Q: The target is a cytidyltransferase-like domain-containing protein from the Parcubacteria group, possibly just one domain of it: MLPDTIAEPIKGKKVMVFGVFDGLHEGHRSFLSQARGLGDYVIAVVARDEVVEKLKGRSPLRPLESRIEELRKSGVIGEAVAGDTEPGRYSMVEAHRPAVIAFGYDQDALRADFMSRLDRFDFQIDVLVLKSFEPEKYHSSRMR

The starting minibinder is: QYYIEVEAPGKYILKILSEKDGIIRAELKTKKRKHRFYYIYDPKEESAEEVIKEVLEELLSLQ

Co-folded model of the target and the binder:
Amino acid sequence: MLPDTIAEPIKGKKVMVFGVFDGLHEGHRSFLSQARGLGDYVIAVVARDEVVEKLKGRSPLRPLESRIEELRKSGVIGEAVAGDTEPGRYSMVEAHRPAVIAFGYDQDALRADFMSRLDRFDFQIDVLVLKSFEPEKYHSSRMR
Amino acid sequence: QYYIEVEAPGKYILKILSEKDGIIRAELKTKKRKHRFYYIYDPKEESAEEVIKEVLEELLSLQ
């Protein structure tokens, strides 16, 4: 659950999240619902097939276009866009200028890379981190 | 409610602004701007001191 005190400063803001989203499961839906609860508008940046291949050693089960379409139909985000062809570029961050980027508990390496580049951007970006957050039975208002 | 301020190498200023109910608010002031961080943890699983130490280590390593 995200307390009201954290939601107040970022309410009504554009929130960006990153992921592969290879078939939406409950963990994805929970993460996206938390991000949506923080702001009025969530942009999901979806990793391209070739980037997934580099990082995981195999192609995603579903092609990029299918992963994006499933996100768009999910009802929990405002926009889904393709990520860069190379890791570390963050072109969508420049293009969309989100006020907040949210990272899940399992994204430490991505978060570290992004945070090492924060001064590269000419606008302020707040960072939200959900450390080791695994509530037993949805103690927050997030969906199942 | 403890405020912690640390001058990092390279003249960056790191502040832990507050900790309450599993939320740590932090701020890193660089030459260009302030960057705000919100860390949400489960206080039943980690102490505030442990999480604050981890946050300080992470943010200080950005240089």

A: Every structure and change in binding described here is computed, not measured.

Q: If L59F goes into the binder, is the complex more or less stable?

A: More stable, by prediction, so this becomes the working design. In the binder's helix, L59 only grazes target M115, and F59 keeps no lasting target contact. Binder I40 gains a backbone hydrogen bond with target S132, while binder Y39 leaves target K131. The larger ring may help indirectly, through the binder's own packing.

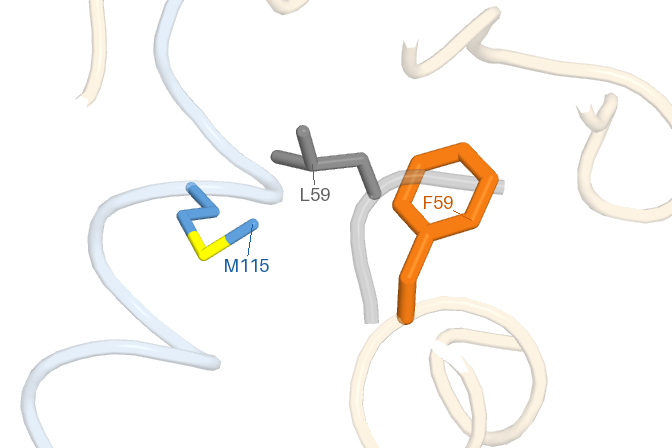
L59F beside target M115, with the old side chain gray, the new one orange and target residues blue. Here and below, any dashes link polar atoms that lie close in one sampled model; a bond that most other predictions lack is treated as absent in the text.

Q: Could E19V weaken the interaction?

A: Unlikely; predicted binding stays similar. Neither glutamate nor valine holds onto the target from this spot in the binder's second strand. Binder I40 loses its bond with target S132 at no evident cost. The working design keeps E19.

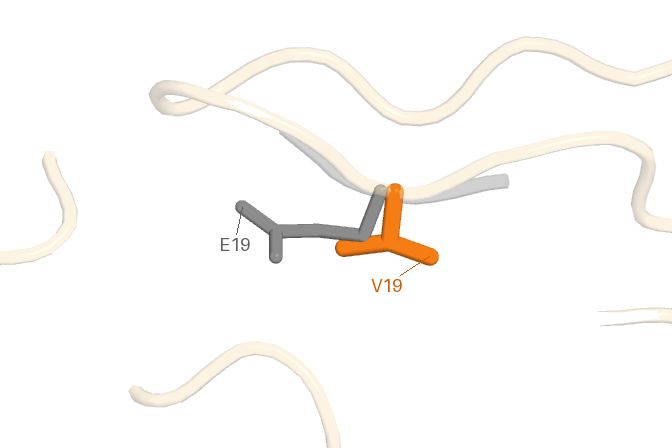
E19V, with no target residue near enough to draw.

Q: What does I23V do to affinity?

A: It leaves predicted affinity about the same. In the binder's third strand, I23 rests against target P3 and I6. Valine keeps both and also touches target T5, so a smaller hydrophobic side chain seems sufficient. The swap is not adopted here.

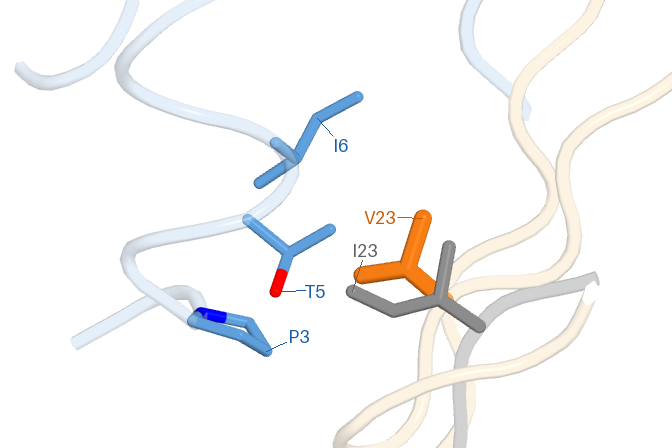
I23V with target P3, T5 and I6.

Q: Is the complex more or less stable with K34N?

A: About equally stable in the model. Position 34 lies in the binder's fourth strand, which pairs with a target strand, but lysine and asparagine both merely brush target Q124. The charge appears dispensable, and the working design is unchanged.

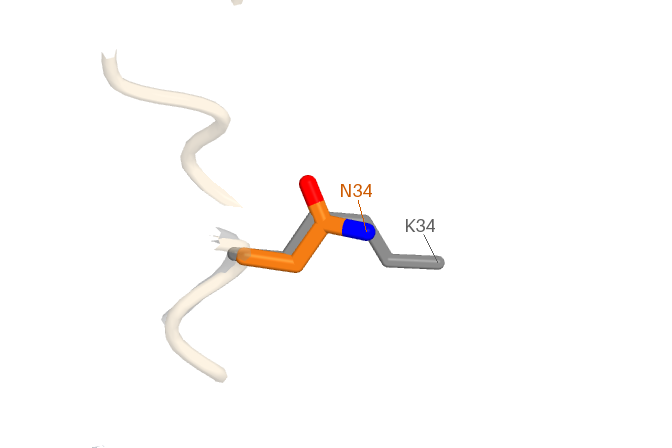
K34N, with no target residue in drawing range.

Q: Could R33N, K34Q and V51L together weaken binding?

A: Probably not; it is expected to stay similar. In a binder loop, N33 retains arginine's hydrogen bond to the target's F121 backbone and its contact with F123, but loses D122. Binder Q34 still skims target Q124, and helix residue L51 meets target K131 as valine does. With these contacts mostly preserved, the swaps look tolerated, but none is kept.

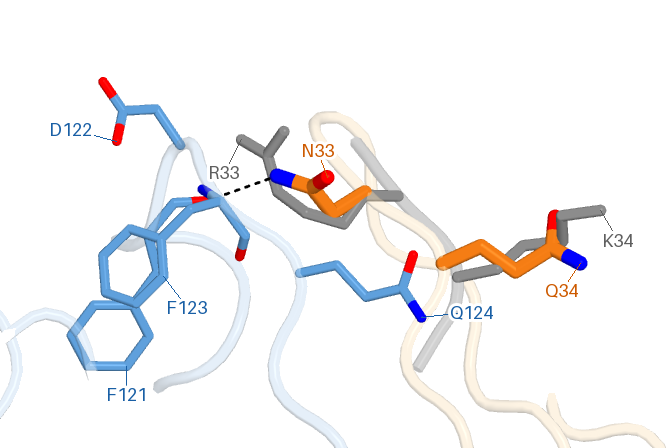
R33N and K34Q with target F121, D122, F123 and Q124.

Q: How do Y12L, Y41E and E46D affect affinity?

A: Predicted affinity falls sharply, and the variant is dropped. All are in binder loops. In the working design, Y12 lies against target S116 and hydrogen-bonds to its backbone, which leucine's side chain cannot do. Binder Y41 and E46 only graze target K131, with Y41 also near S132. The variant has no reliable modelled placement, and the blame cannot be divided among its swaps.

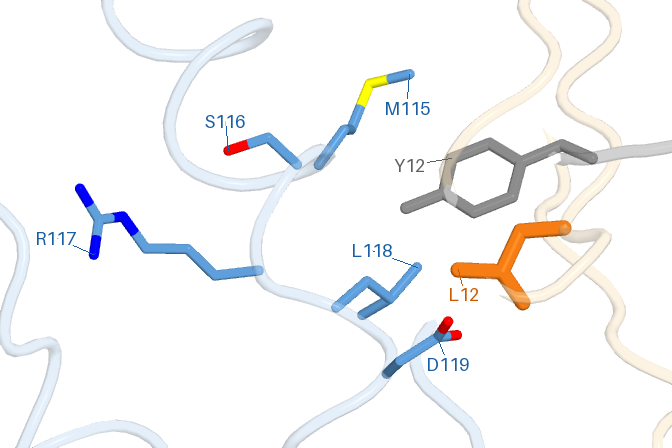
Y12L with target M115, S116, L118 and D119.

Q: Would I40V make the complex more or less stable?

A: About equally stable, as computed. In the pairing strand, binder I40 packs against target L2, I6, L128 and L130. Valine gives up I6 and L128 but picks up F133, and keeps the backbone bonds with target V129 and K131, though not S132. Either branched hydrophobic residue seems to suit this greasy patch. I40 stays.

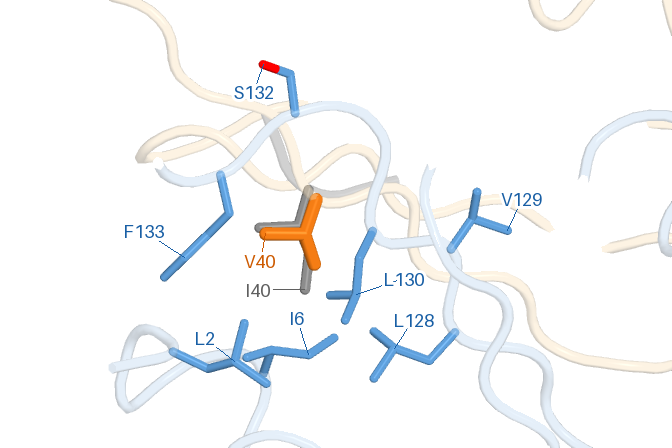
I40V with target L2, I6, L128, L130 and F133.

Q: Could Y12D alone weaken the interaction?

A: Yes, it is predicted to weaken it greatly. The binder no longer settles convincingly on the target. Tyrosine offers a ring and a hydroxyl at target S116, whereas aspartate is short, charged and unable to donate a hydrogen bond to a backbone carbonyl. That mismatch plausibly explains the loss, and Y12 is retained.

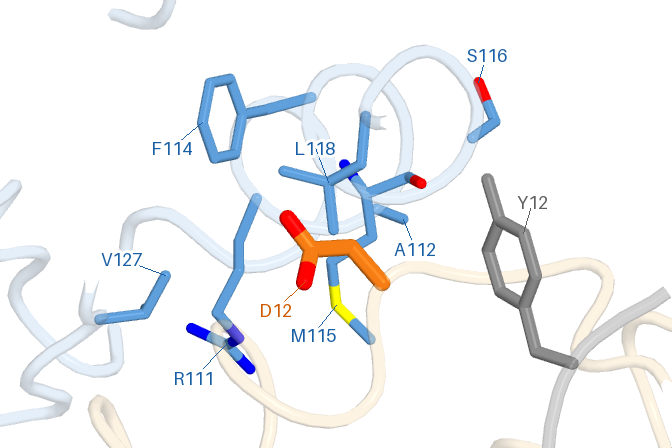
Y12D laid onto the earlier design's pose, with target M115, S116 and L118.

Q: What do I13Q, K20A and I23V do to affinity?

A: They raise predicted affinity, and all three enter the working design. Positions 13 and 20, in the binder's second strand, have no stable target contact before or after, and V23 keeps target P3 and I6.

The shifts are elsewhere. Binder K11 gains a salt bridge with target D119 and a hydrogen bond to the S116 backbone, and binder Y12 bonds to the target's L118 backbone. Binder T30, K31 and K32 give up interactions with D119. The loop carrying K11 and Y12 may sit better, but no single swap can be credited, and I23V alone is neutral.

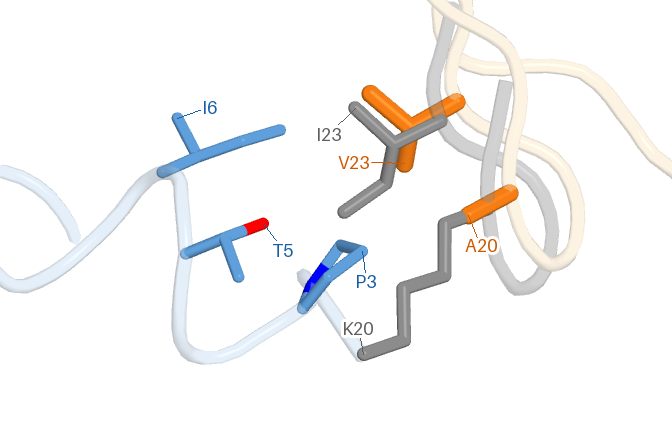
I23V and K20A, shown with target P3, T5 and I6.

Q: With K34N, E45L and Q63N, is the complex more or less stable?

A: Less stable, according to the prediction, so they are set aside. Binder N34 still brushes target Q124. In a binder loop, L45 trades glutamate's faint touch on target P135 for equally faint ones on S132 and R142, while terminal position 63 stays out of contact. The binder also loses the bonds from K11 to target D119, Y12 to target L118 and R25 to target T5. Those losses may matter, though their cause is unclear.

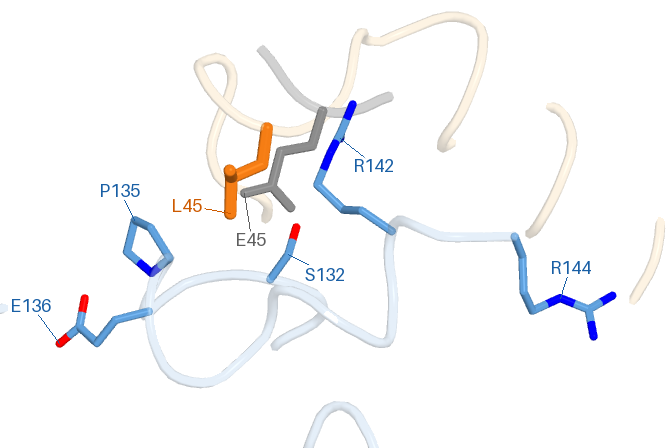
E45L with target S132, P135 and R142.

Q: Could Y38I, Y39D and Y41L weaken binding?

A: Yes, severely in the prediction, and none is carried forward. In the working design's pairing strand, Y38 covers target I6 and L128 and forms backbone bonds with V127 and V129. Binder Y39 packs against target V129, and Y41, just past the strand, against target K131. The variant yields no trustworthy pose. Removing the rings and putting a strand-disfavoring aspartate beside a hydrophobic valine could together disrupt the pairing.

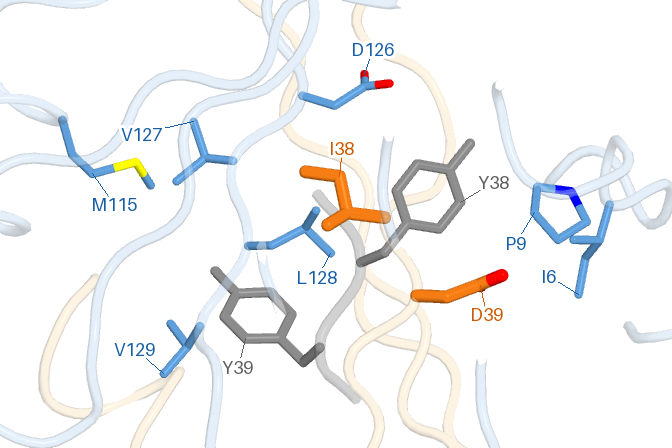
Y38I and Y39D with target I6, V127, L128 and V129.

Q: What happens to affinity with K34M, Y39F and Y41F?

A: Computed affinity drops steeply, so the working design stands. Binder M34 still skims target Q124, F39 keeps target V129, and F41 loosens against target K131. Farther off, binder K11 and Y12 lose their contacts with target D119, and Y12 its bond to target L118. The tyrosine hydroxyls may matter, but the small local changes do not explain so large a fall.

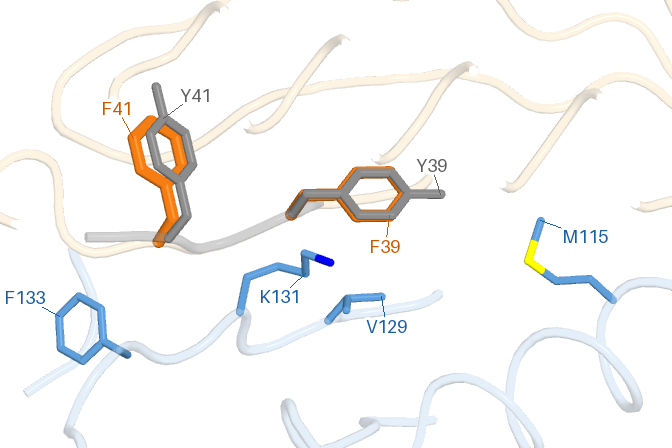
Y39F and Y41F with target V129 and K131.

Q: In the current working design, does Y12D leave the complex more or less stable?

A: Far less stable by prediction, and it is rejected. Binder Y12 now hydrogen-bonds to the backbone of target M115, S116 and L118 and rests against D119. With aspartate, there is again no dependable pose. It probably cannot replace those bonds at the end of the target helix, and D119 may repel it.

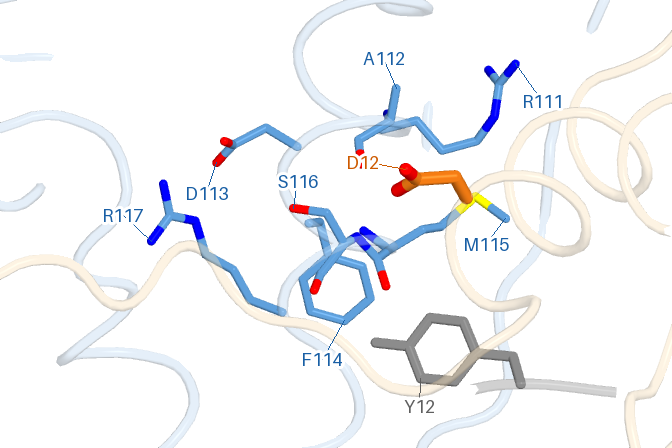
Y12D superimposed on the earlier design's pose, with target A112, M115 and S116.

Q: Could R25Q, Y39L and E45Y weaken the interaction?

A: Yes, the predicted weakening is large, and they are discarded. In the binder's third strand, Q25 loses arginine's hydrogen bond to target T5. Binder L39 keeps target V129 and adds K131, while Y45 goes from glutamate's light touch to packing against target F133 and P135. However, binder K11 loses target S116 and D119, and binder Y12 comes off D119. The added packing apparently fails to compensate, though no swap is isolated.

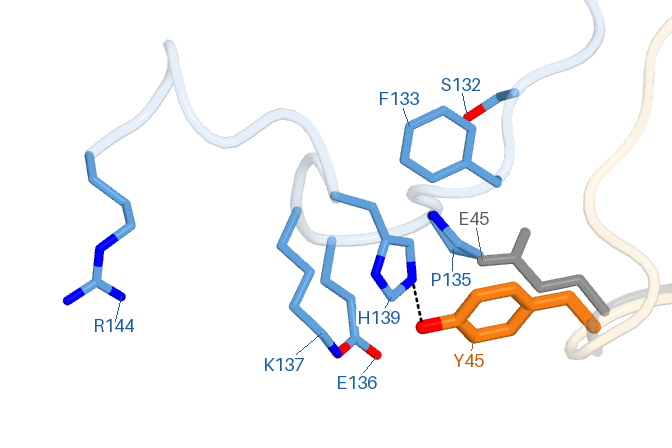
E45Y with target F133 and P135.

Q: What does E7I do to affinity?

A: Little, by prediction, so E7 remains. This binder loop position makes no persistent target contact with either residue. The bond from binder R25 to target T5 disappears here too, suggesting it is not essential.

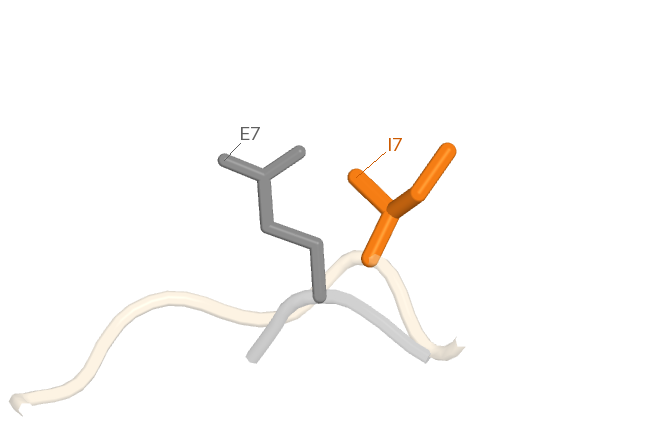
E7I, with no target residue close enough to show.

Q: If D42N goes in, is the complex more or less stable?

A: About equally stable in the model, and it is not kept. Aspartate and asparagine both just graze target S132 from this binder loop, so the charge seems unimportant. Binder R25 again lets go of target T5 without an evident penalty.

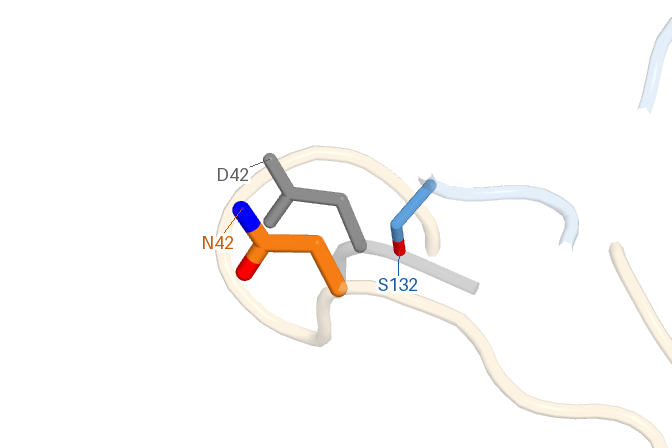
D42N beside target S132.

Q: Which design is best overall?

A: The one carrying I13Q, K20A, I23V and L59F. It has a confidently modelled interface and is predicted to bind far better than the start: QYYIEVEAPGKYQLKILSEADGVIRAELKTKKRKHRFYYIYDPKEESAEEVIKEVLEEFLSLQ

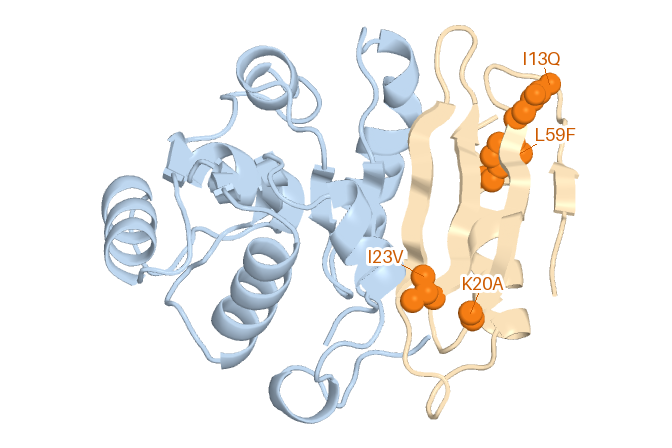
The final complex, with the target pale blue, the binder pale orange and side chains that differ from the start as orange spheres.

Q: What does this target want from a binder?

A: The predictions favor a strand, binder residues 36 to 40, pairing backbone to backbone with target V127, V129 and K131. It carries aromatics at 37 to 39 against target M115, L118, I6, L128 and V129, and isoleucine or valine at 40 against target L2 and L130. Either also suits binder position 23, over target P3 and I6.

They also favor binder Y12, a large hydrogen-bond donor at the target's helix end, with a positive K11 beside it for target D119. On the binder's helix, E54 and E58 form salt bridges with target K131 and R111, and L62 covers target M115, though these positions are untested. Binder F59 helps without lasting target contact.

The clearest thing to avoid is aspartate at binder position 12. Replacing binder Y39 or Y41 also looks risky: every such variant is predicted to bind far worse, although each carries other swaps too.